The target is an SH3 domain-containing protein from an Acidobacteriota bacterium. The site lies toward the C-terminal end of the sequence shown, where a proline-rich loop runs beside the last β-strand.

Target sequence: MKHVVLALLAFAALACSQEQPAVTGTVDTREPIRVSYVGAPELPVHAKADDQSEVIATYQNGEAMSVLSEKGDWVEVRSGDGSGWAHKTDLTTAEAKRSAEENPEPKFRIMPLPVSAPGAHGEVYIEADVNTDGDVTATRLISNSTGSTALAAQNENALKSAKFYPIIVRNERRAFKYYHRVSY

Starting 63-residue minibinder: MTPEDRRRLLAELPRRMNALKVGESDRVIQPLDDGTAVVVDIARRRGGEISVHVLQPQPVPPR

All structures and outcomes here are computed predictions, and none is a laboratory measurement. Residues numbered up to 63 below are the binder's, and those from 100 upward are the target's.

The binder's first helix lies along the target loop from Lys107 to Pro114, while its third strand pairs with the target strand from Tyr179 to Ser183. Each mutant is compared with its parent, the best design so far, which is initially the starting sequence.

## Mutant 1: Leu20 and Val22

Changing leucine 20 to glutamate and valine 22 to leucine is predicted to be severely damaging. In the parent's loop, Val22 rests against target Glu105 and Leu20 grazes it. The mutant cannot be placed reliably on the target. Repulsion between Glu20 and Glu105 is plausible, but its effect cannot be separated from that of the larger residue at 22.

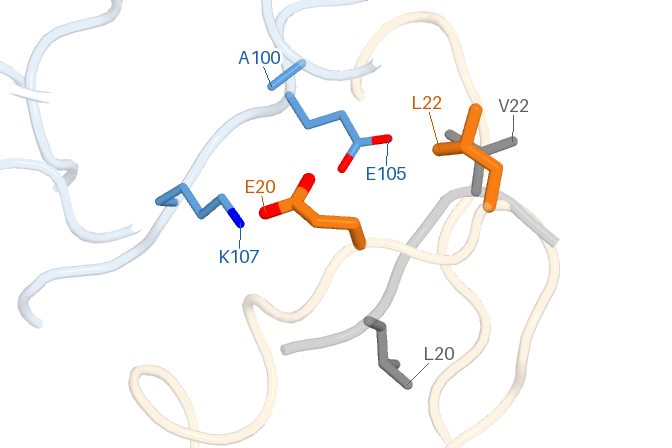
Leucine 20 to glutamate and valine 22 to leucine on the parent's pose, with old side chains gray, new ones orange, and target Ala100, Glu105 and Lys107 blue. Throughout, dashed lines are the polar contacts of just the one model drawn; the text counts only contacts that most of the models share.

## Mutant 2: Leu20 and Val22

Leucine 20 to tyrosine with valine 22 to arginine is also predicted to be highly damaging. Arginine could in principle complement target Glu105, which both original residues touch, yet no dependable complex emerges. This binder loop may have little room for bulky replacements.

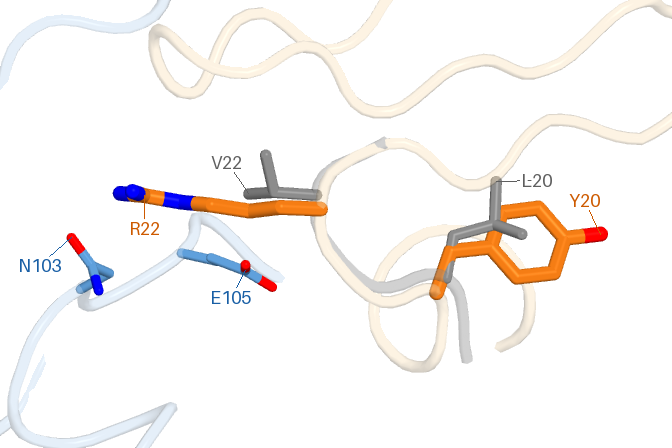
Leucine 20 to tyrosine and valine 22 to arginine, overlaid on the parent's pose near target Asn103 and Glu105.

## Mutant 3: Asn18 and Val52

Severe damage is predicted for asparagine 18 to tyrosine with valine 52 to arginine. Tyr18 still touches target Lys107 and bonds to the Phe108 backbone, but loses the backbone hydrogen bond to Lys107. Arg52 keeps its strand pairing and adds a bond to the backbone of target Pro112. However, binder Ile50 unpairs from Tyr179 and Arg181, and Met17 leaves Phe108, losses that probably outweigh the gains.

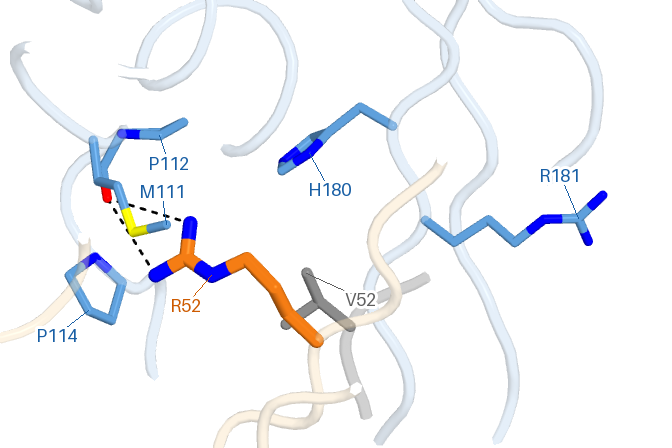
Valine 52 to arginine among target Met111, Pro112, Pro114, His180 and Arg181.

## Mutant 4: Asn18 and Val52

Asparagine 18 to glutamine with valine 52 to alanine is predicted to be strongly damaging. The parent's residues hydrogen-bond to the target loop and strand, respectively, whereas the mutant has no well-defined placement. A longer amide may miss the backbone of target Phe108, and alanine favors strands less than valine does.

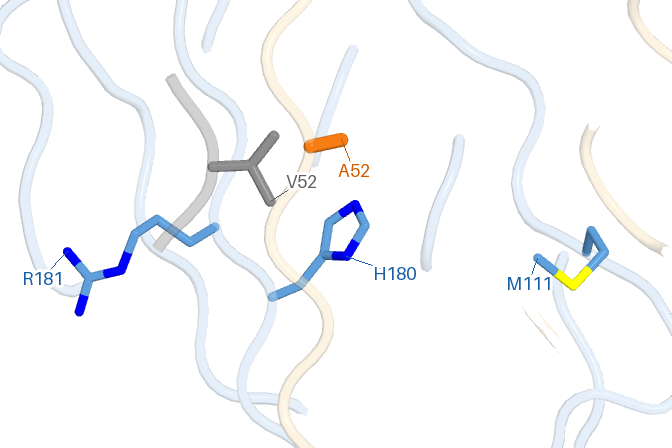
Valine 52 to alanine beside target Met111, His180 and Arg181.

## Mutant 5: Pro31 and Ile50

Together, proline 31 to threonine and isoleucine 50 to arginine are predicted to be very damaging. Position 31 has no persistent target contact in either design. Arg50 preserves the strand pairing and the contact with target Tyr178, and adds a hydrogen bond to the Pro106 backbone, while binder Asn18 loses its bond to Lys107. These modest changes do not explain so large a decline.

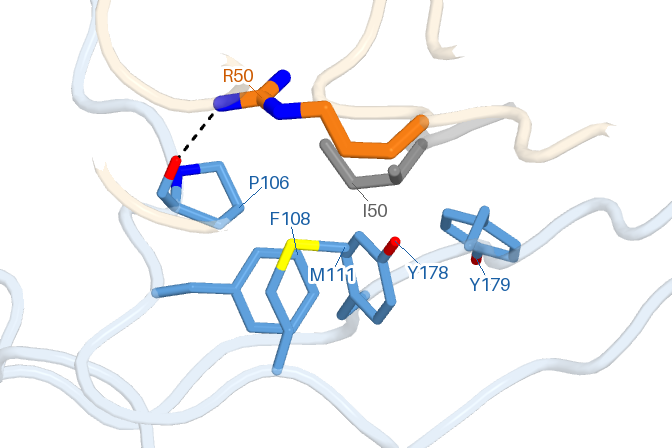
Isoleucine 50 to arginine, with target Pro106, Phe108, Tyr178 and Tyr179.

## Mutant 6: Leu9 and Val22

The mutant carrying leucine 9 to valine and valine 22 to tyrosine is predicted to be severely damaged. Position 9 loses its contact with target Pro114, and position 22 its contact with Glu105. Valine may be too short to reach the proline ring, and it is less suited to a helix than leucine.

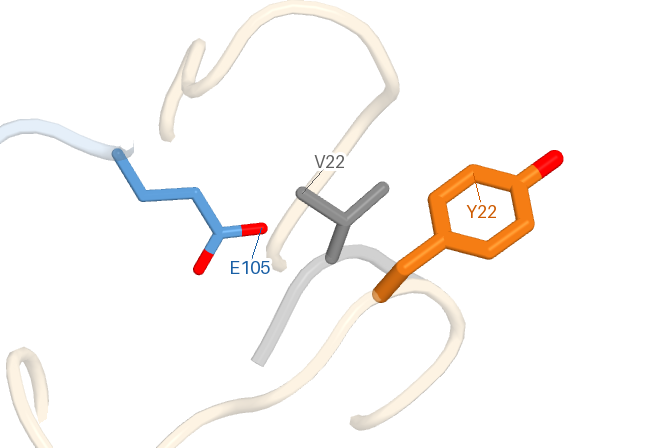
Valine 22 to tyrosine, shown with target Glu105.

## Mutant 7: Asn18 and Arg44

Asparagine 18 to isoleucine with arginine 44 to glutamine is predicted to be highly damaging. In the parent, Asn18 bonds to the backbone of target Phe108, while Arg44 bonds to that of Pro106 and forms a salt bridge with Glu105. Isoleucine has no polar side chain and glutamine no charge, which may explain why the mutant finds no reliable position.

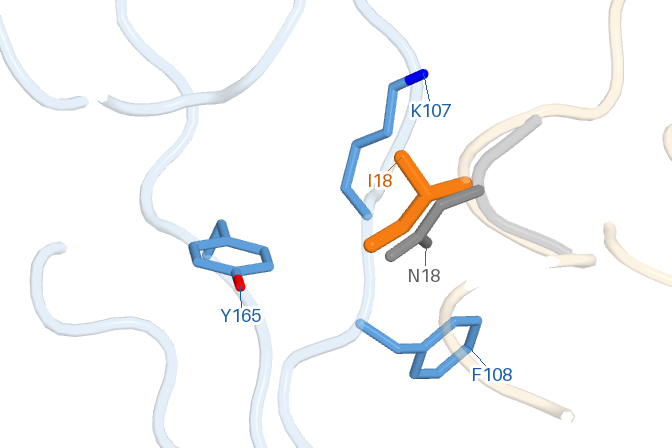
Asparagine 18 to isoleucine, superimposed on the parent's pose beside target Lys107, Phe108 and Tyr165.

## Mutant 8: Glu49 and Val54

Changing glutamate 49 to tyrosine and valine 54 to threonine has a strongly damaging predicted effect. The parent's Glu49 lies against target Tyr179, hydrogen-bonds to Tyr125 and forms a salt bridge with Arg181. Val54 pairs with target Ser183 and touches Tyr184. The mutant's placement is uncertain, perhaps because it gives up the charge pair and makes a nonpolar contact more polar.

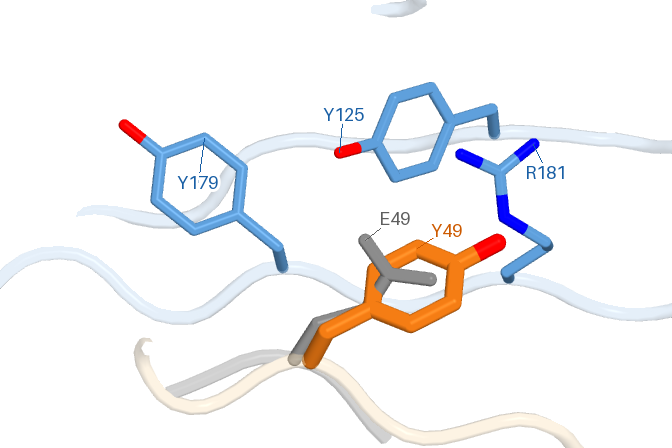
Glutamate 49 to tyrosine on the parent's pose, with target Tyr125, Tyr179 and Arg181.

## Mutant 9: Glu49 and Gln56

Glutamate 49 to arginine with glutamine 56 to asparagine is predicted to be severely damaging. No trustworthy complex is obtained. The charge reversal would turn attraction to target Arg181 into repulsion. The shorter Asn56 might also fail to reach target Pro118 and the Gly119 backbone, both of which Gln56 contacts.

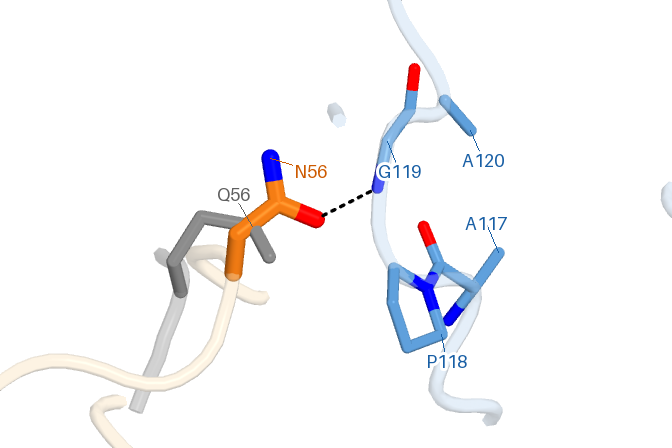
Glutamine 56 to asparagine beside the target segment from Ala117 to Ala120.

## Mutant 10: Leu9 and Val22

Leucine 9 to phenylalanine with valine 22 to tyrosine is predicted to be damaging. The contacts with target Pro114 and Glu105 persist, although binder His53 loses its hydrogen bond to the Ser183 side chain. This design fares less badly than mutant 6 and differs from it only at position 9, suggesting that a side chain able to reach Pro114 helps in this background.

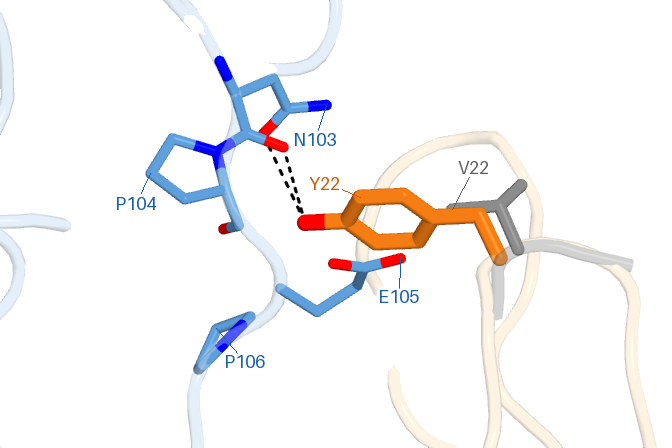
Valine 22 to tyrosine beside the target segment from Asn103 to Pro106.

## Mutant 11: Leu20 and His53

For leucine 20 to serine with histidine 53 to serine, the predicted effect is very damaging. The parent's His53 hydrogen-bonds to target Ser183 and leans on Tyr184, while Leu20 only brushes Glu105. The mutant cannot be positioned with confidence. Leu20 might support the binder's own fold, but either mutation could be responsible.

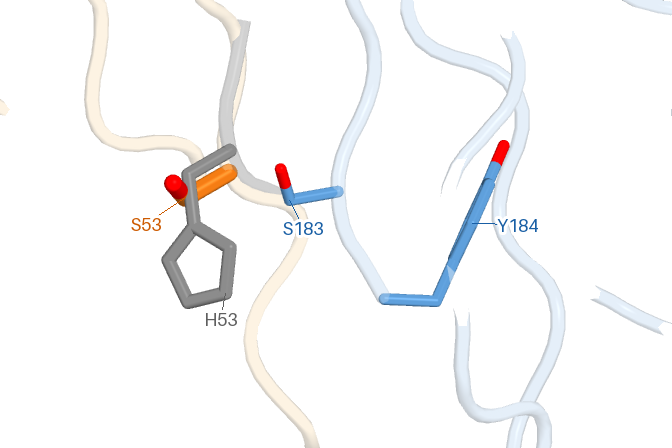
Histidine 53 to serine next to target Ser183 and Tyr184.

## Mutant 12: Arg44 and Gly48

Arginine 44 to tyrosine with glycine 48 to isoleucine is predicted to be highly damaging. The complex becomes poorly defined. Tyrosine cannot reproduce the salt bridge to target Glu105. Gly48 skims target Pro106, Tyr178 and Tyr179, so a branched side chain there may crowd them or strain the binder's turn.

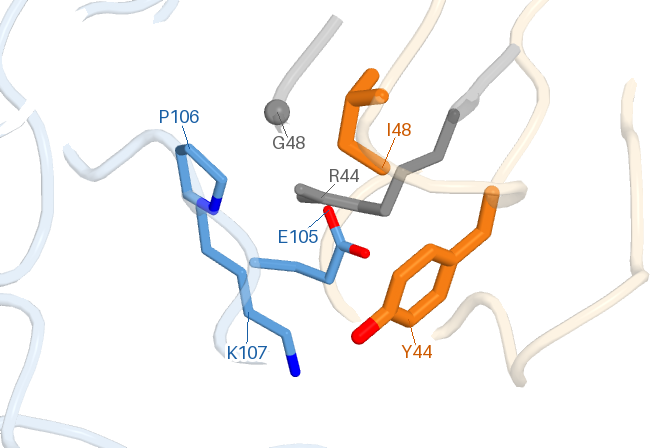
Arginine 44 to tyrosine and glycine 48 to isoleucine, with target Glu105, Pro106 and Lys107.

## Mutant 13: Asn18 and Gly48

Severe damage is predicted when asparagine 18 to tryptophan accompanies glycine 48 to methionine. Both mutations enlarge small residues that sit close to the target, Asn18 at Lys107 and Phe108, and Gly48 near Pro106 and Tyr178. Crowding is a reasonable inference, though there is no reliable mutant complex to confirm it.

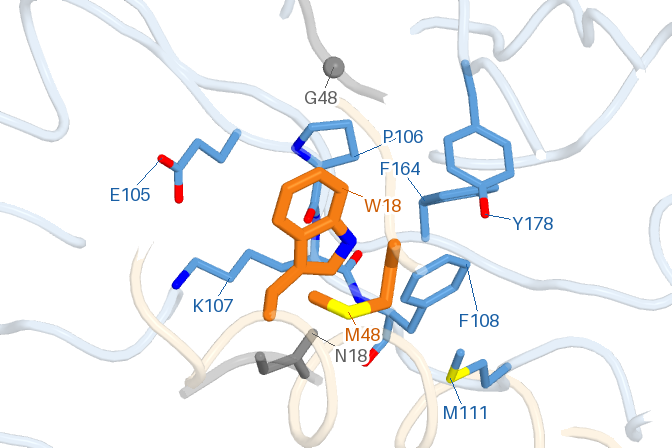
Asparagine 18 to tryptophan and glycine 48 to methionine on the parent's pose, near target Pro106, Lys107, Phe108 and Tyr178.

## Mutant 14: Pro14 and His53

Proline 14 to lysine with histidine 53 to lysine is predicted to be advantageous, and this mutant becomes the parent. Where Pro14 touches target Met111, Lys14 lies along Arg109 and hydrogen-bonds to its backbone. Removing a proline may also steady the binder's helix by restoring a backbone hydrogen-bond donor. Lys53 gives up the histidine's bonds to target Ser183 and its contact with Tyr184, and only grazes Ser183. The contacts thus point toward position 14, but neither mutation is tested alone.

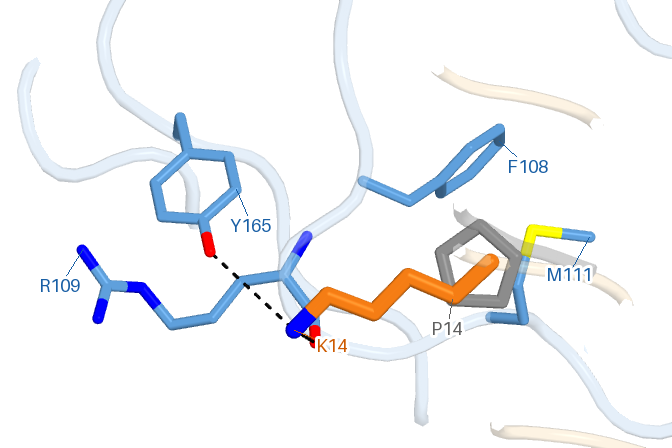
Proline 14 to lysine, with target Phe108, Arg109, Met111 and Tyr165.

## Mutant 15: Arg6 and Ile50

On the new parent, arginine 6 to leucine with isoleucine 50 to leucine is predicted to be strongly damaging. Leu50 retains the strand pairing and the contact with target Tyr178, and also reaches Phe108. In the helix, position 6 loses target Leu113, and Leu10 replaces Leu13 against Pro114. Binder Arg45 also approaches the like-charged Arg181. A shifted helix or leucine's weaker strand preference could contribute.

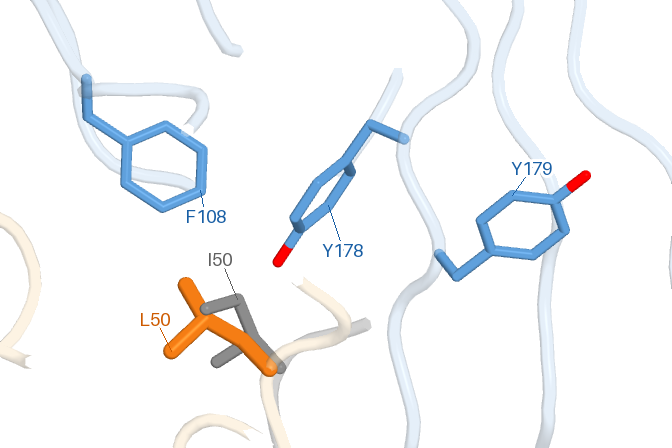
Isoleucine 50 to leucine near target Phe108, Tyr178 and Tyr179, with the parent overlaid on the mutant's pose.

## Mutant 16: Asn18 and Val52

Changing asparagine 18 to histidine and valine 52 to isoleucine is predicted to be damaging. Ile52 stays paired with the target strand. His18 keeps the bond to the backbone of target Phe108 but loses the one to Lys107. Elsewhere, binder Arg44 stops bonding to Pro106, Ile50 leaves Tyr178, and Glu49 no longer sits snugly against Arg181, suggesting a looser fit overall.

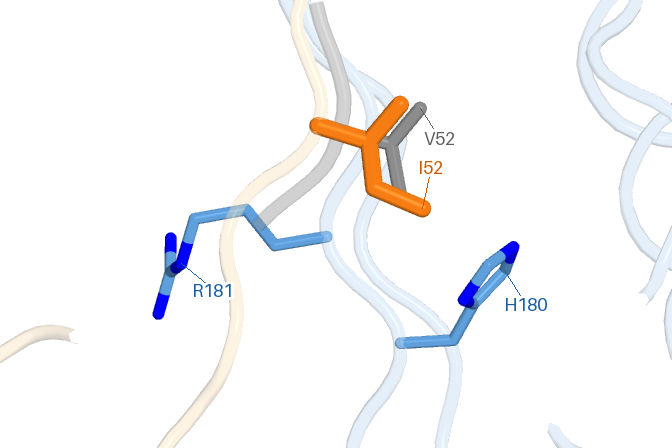
Valine 52 to isoleucine beside target His180 and Arg181.

## Mutant 17: Asn18 and Val54

Asparagine 18 to valine with valine 54 to alanine is predicted to be severely damaging. No convincing arrangement on the target remains. Valine cannot make the asparagine's side-chain bond to target Phe108, and alanine may weaken the end of the binder strand, where Val54 pairs with Ser183.

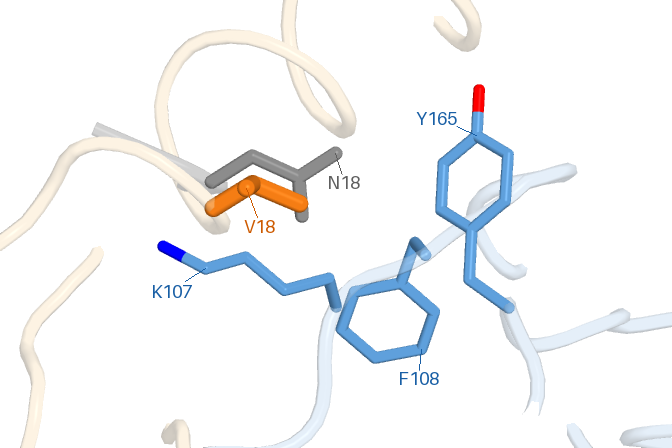
Asparagine 18 to valine, placed on the parent's pose by target Lys107, Phe108 and Tyr165.

## Mutant 18: Arg6 and Ile50

Arginine 6 to glutamate with isoleucine 50 to valine is predicted to be advantageous, and both mutations are kept. Like their predecessors, Glu6 touches target Leu113, and Val50 meets Tyr178 and pairs with Tyr179 and Arg181. These contacts therefore do not explain the gain. Valine retains the strand-favoring β-branch that Leu50 lacks, and glutamate may ease repulsion in an arginine-rich stretch of helix, but their separate contributions are unknown.

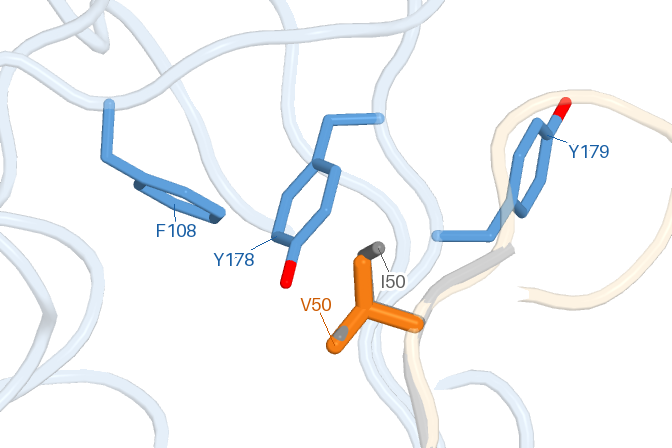
Isoleucine 50 to valine near target Phe108, Tyr178 and Tyr179, with the parent superimposed on the mutant's pose.

## The resulting design

Mutant 18 is the best design overall. It carries arginine 6 to glutamate, proline 14 to lysine, isoleucine 50 to valine and histidine 53 to lysine. Together these are predicted to be highly advantageous relative to the start, and the interface is modelled with confidence.

Final sequence: MTPEDERRLLAELKRRMNALKVGESDRVIQPLDDGTAVVVDIARRRGGEVSVKVLQPQPVPPR

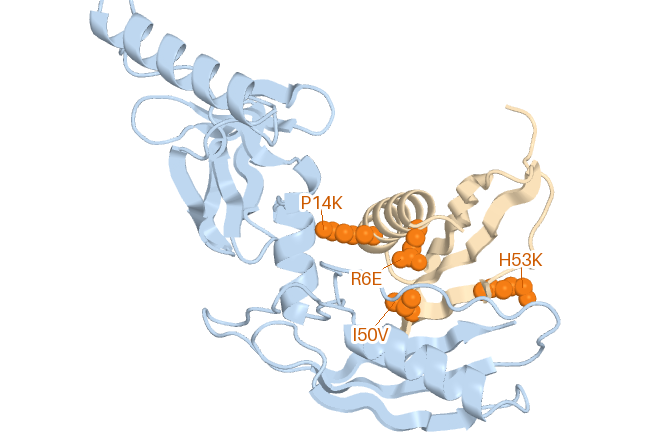
The whole final complex, with the target pale blue, the binder pale orange and the side chains that differ from the start as orange spheres.

## What the target favors

The predictions favor a binder that pairs a strand with target Tyr179, Arg181 and Ser183 through the backbone of positions 50, 52 and 54. Compact, β-branched valine serves at all three. Beside them, glutamate at 49 complements target Arg181 and Tyr125, and glutamine at 56 reaches Pro118 and Gly119. The histidine contacts at 53 are dispensable, at least alongside Lys14.

Along the target loop, the favored helix presents nonpolar Leu10, Leu13 and Met17 to the surface formed by Phe108, Met111, Leu113 and Pro114, assisted by Val40 from the second strand. Position 6 touches Leu113 with a long side chain of either charge. Polar binder residues address the loop's exposed backbone: Lys14 at Arg109, Asn18 at Phe108 and Arg44 at Pro106.

The predictions argue most consistently against replacing Asn18. They also disfavor removing the charge at 44 or 49, enlarging Val22 or Gly48, replacing Leu20, shortening Leu9, and losing the β-branch at 50, 52 or 54. Because every mutant carries two mutations, most of these preferences are inferred from pairs. An added contact is not enough by itself, and the favored designs preserve both the strand pairing and the hydrogen bonds to the target loop.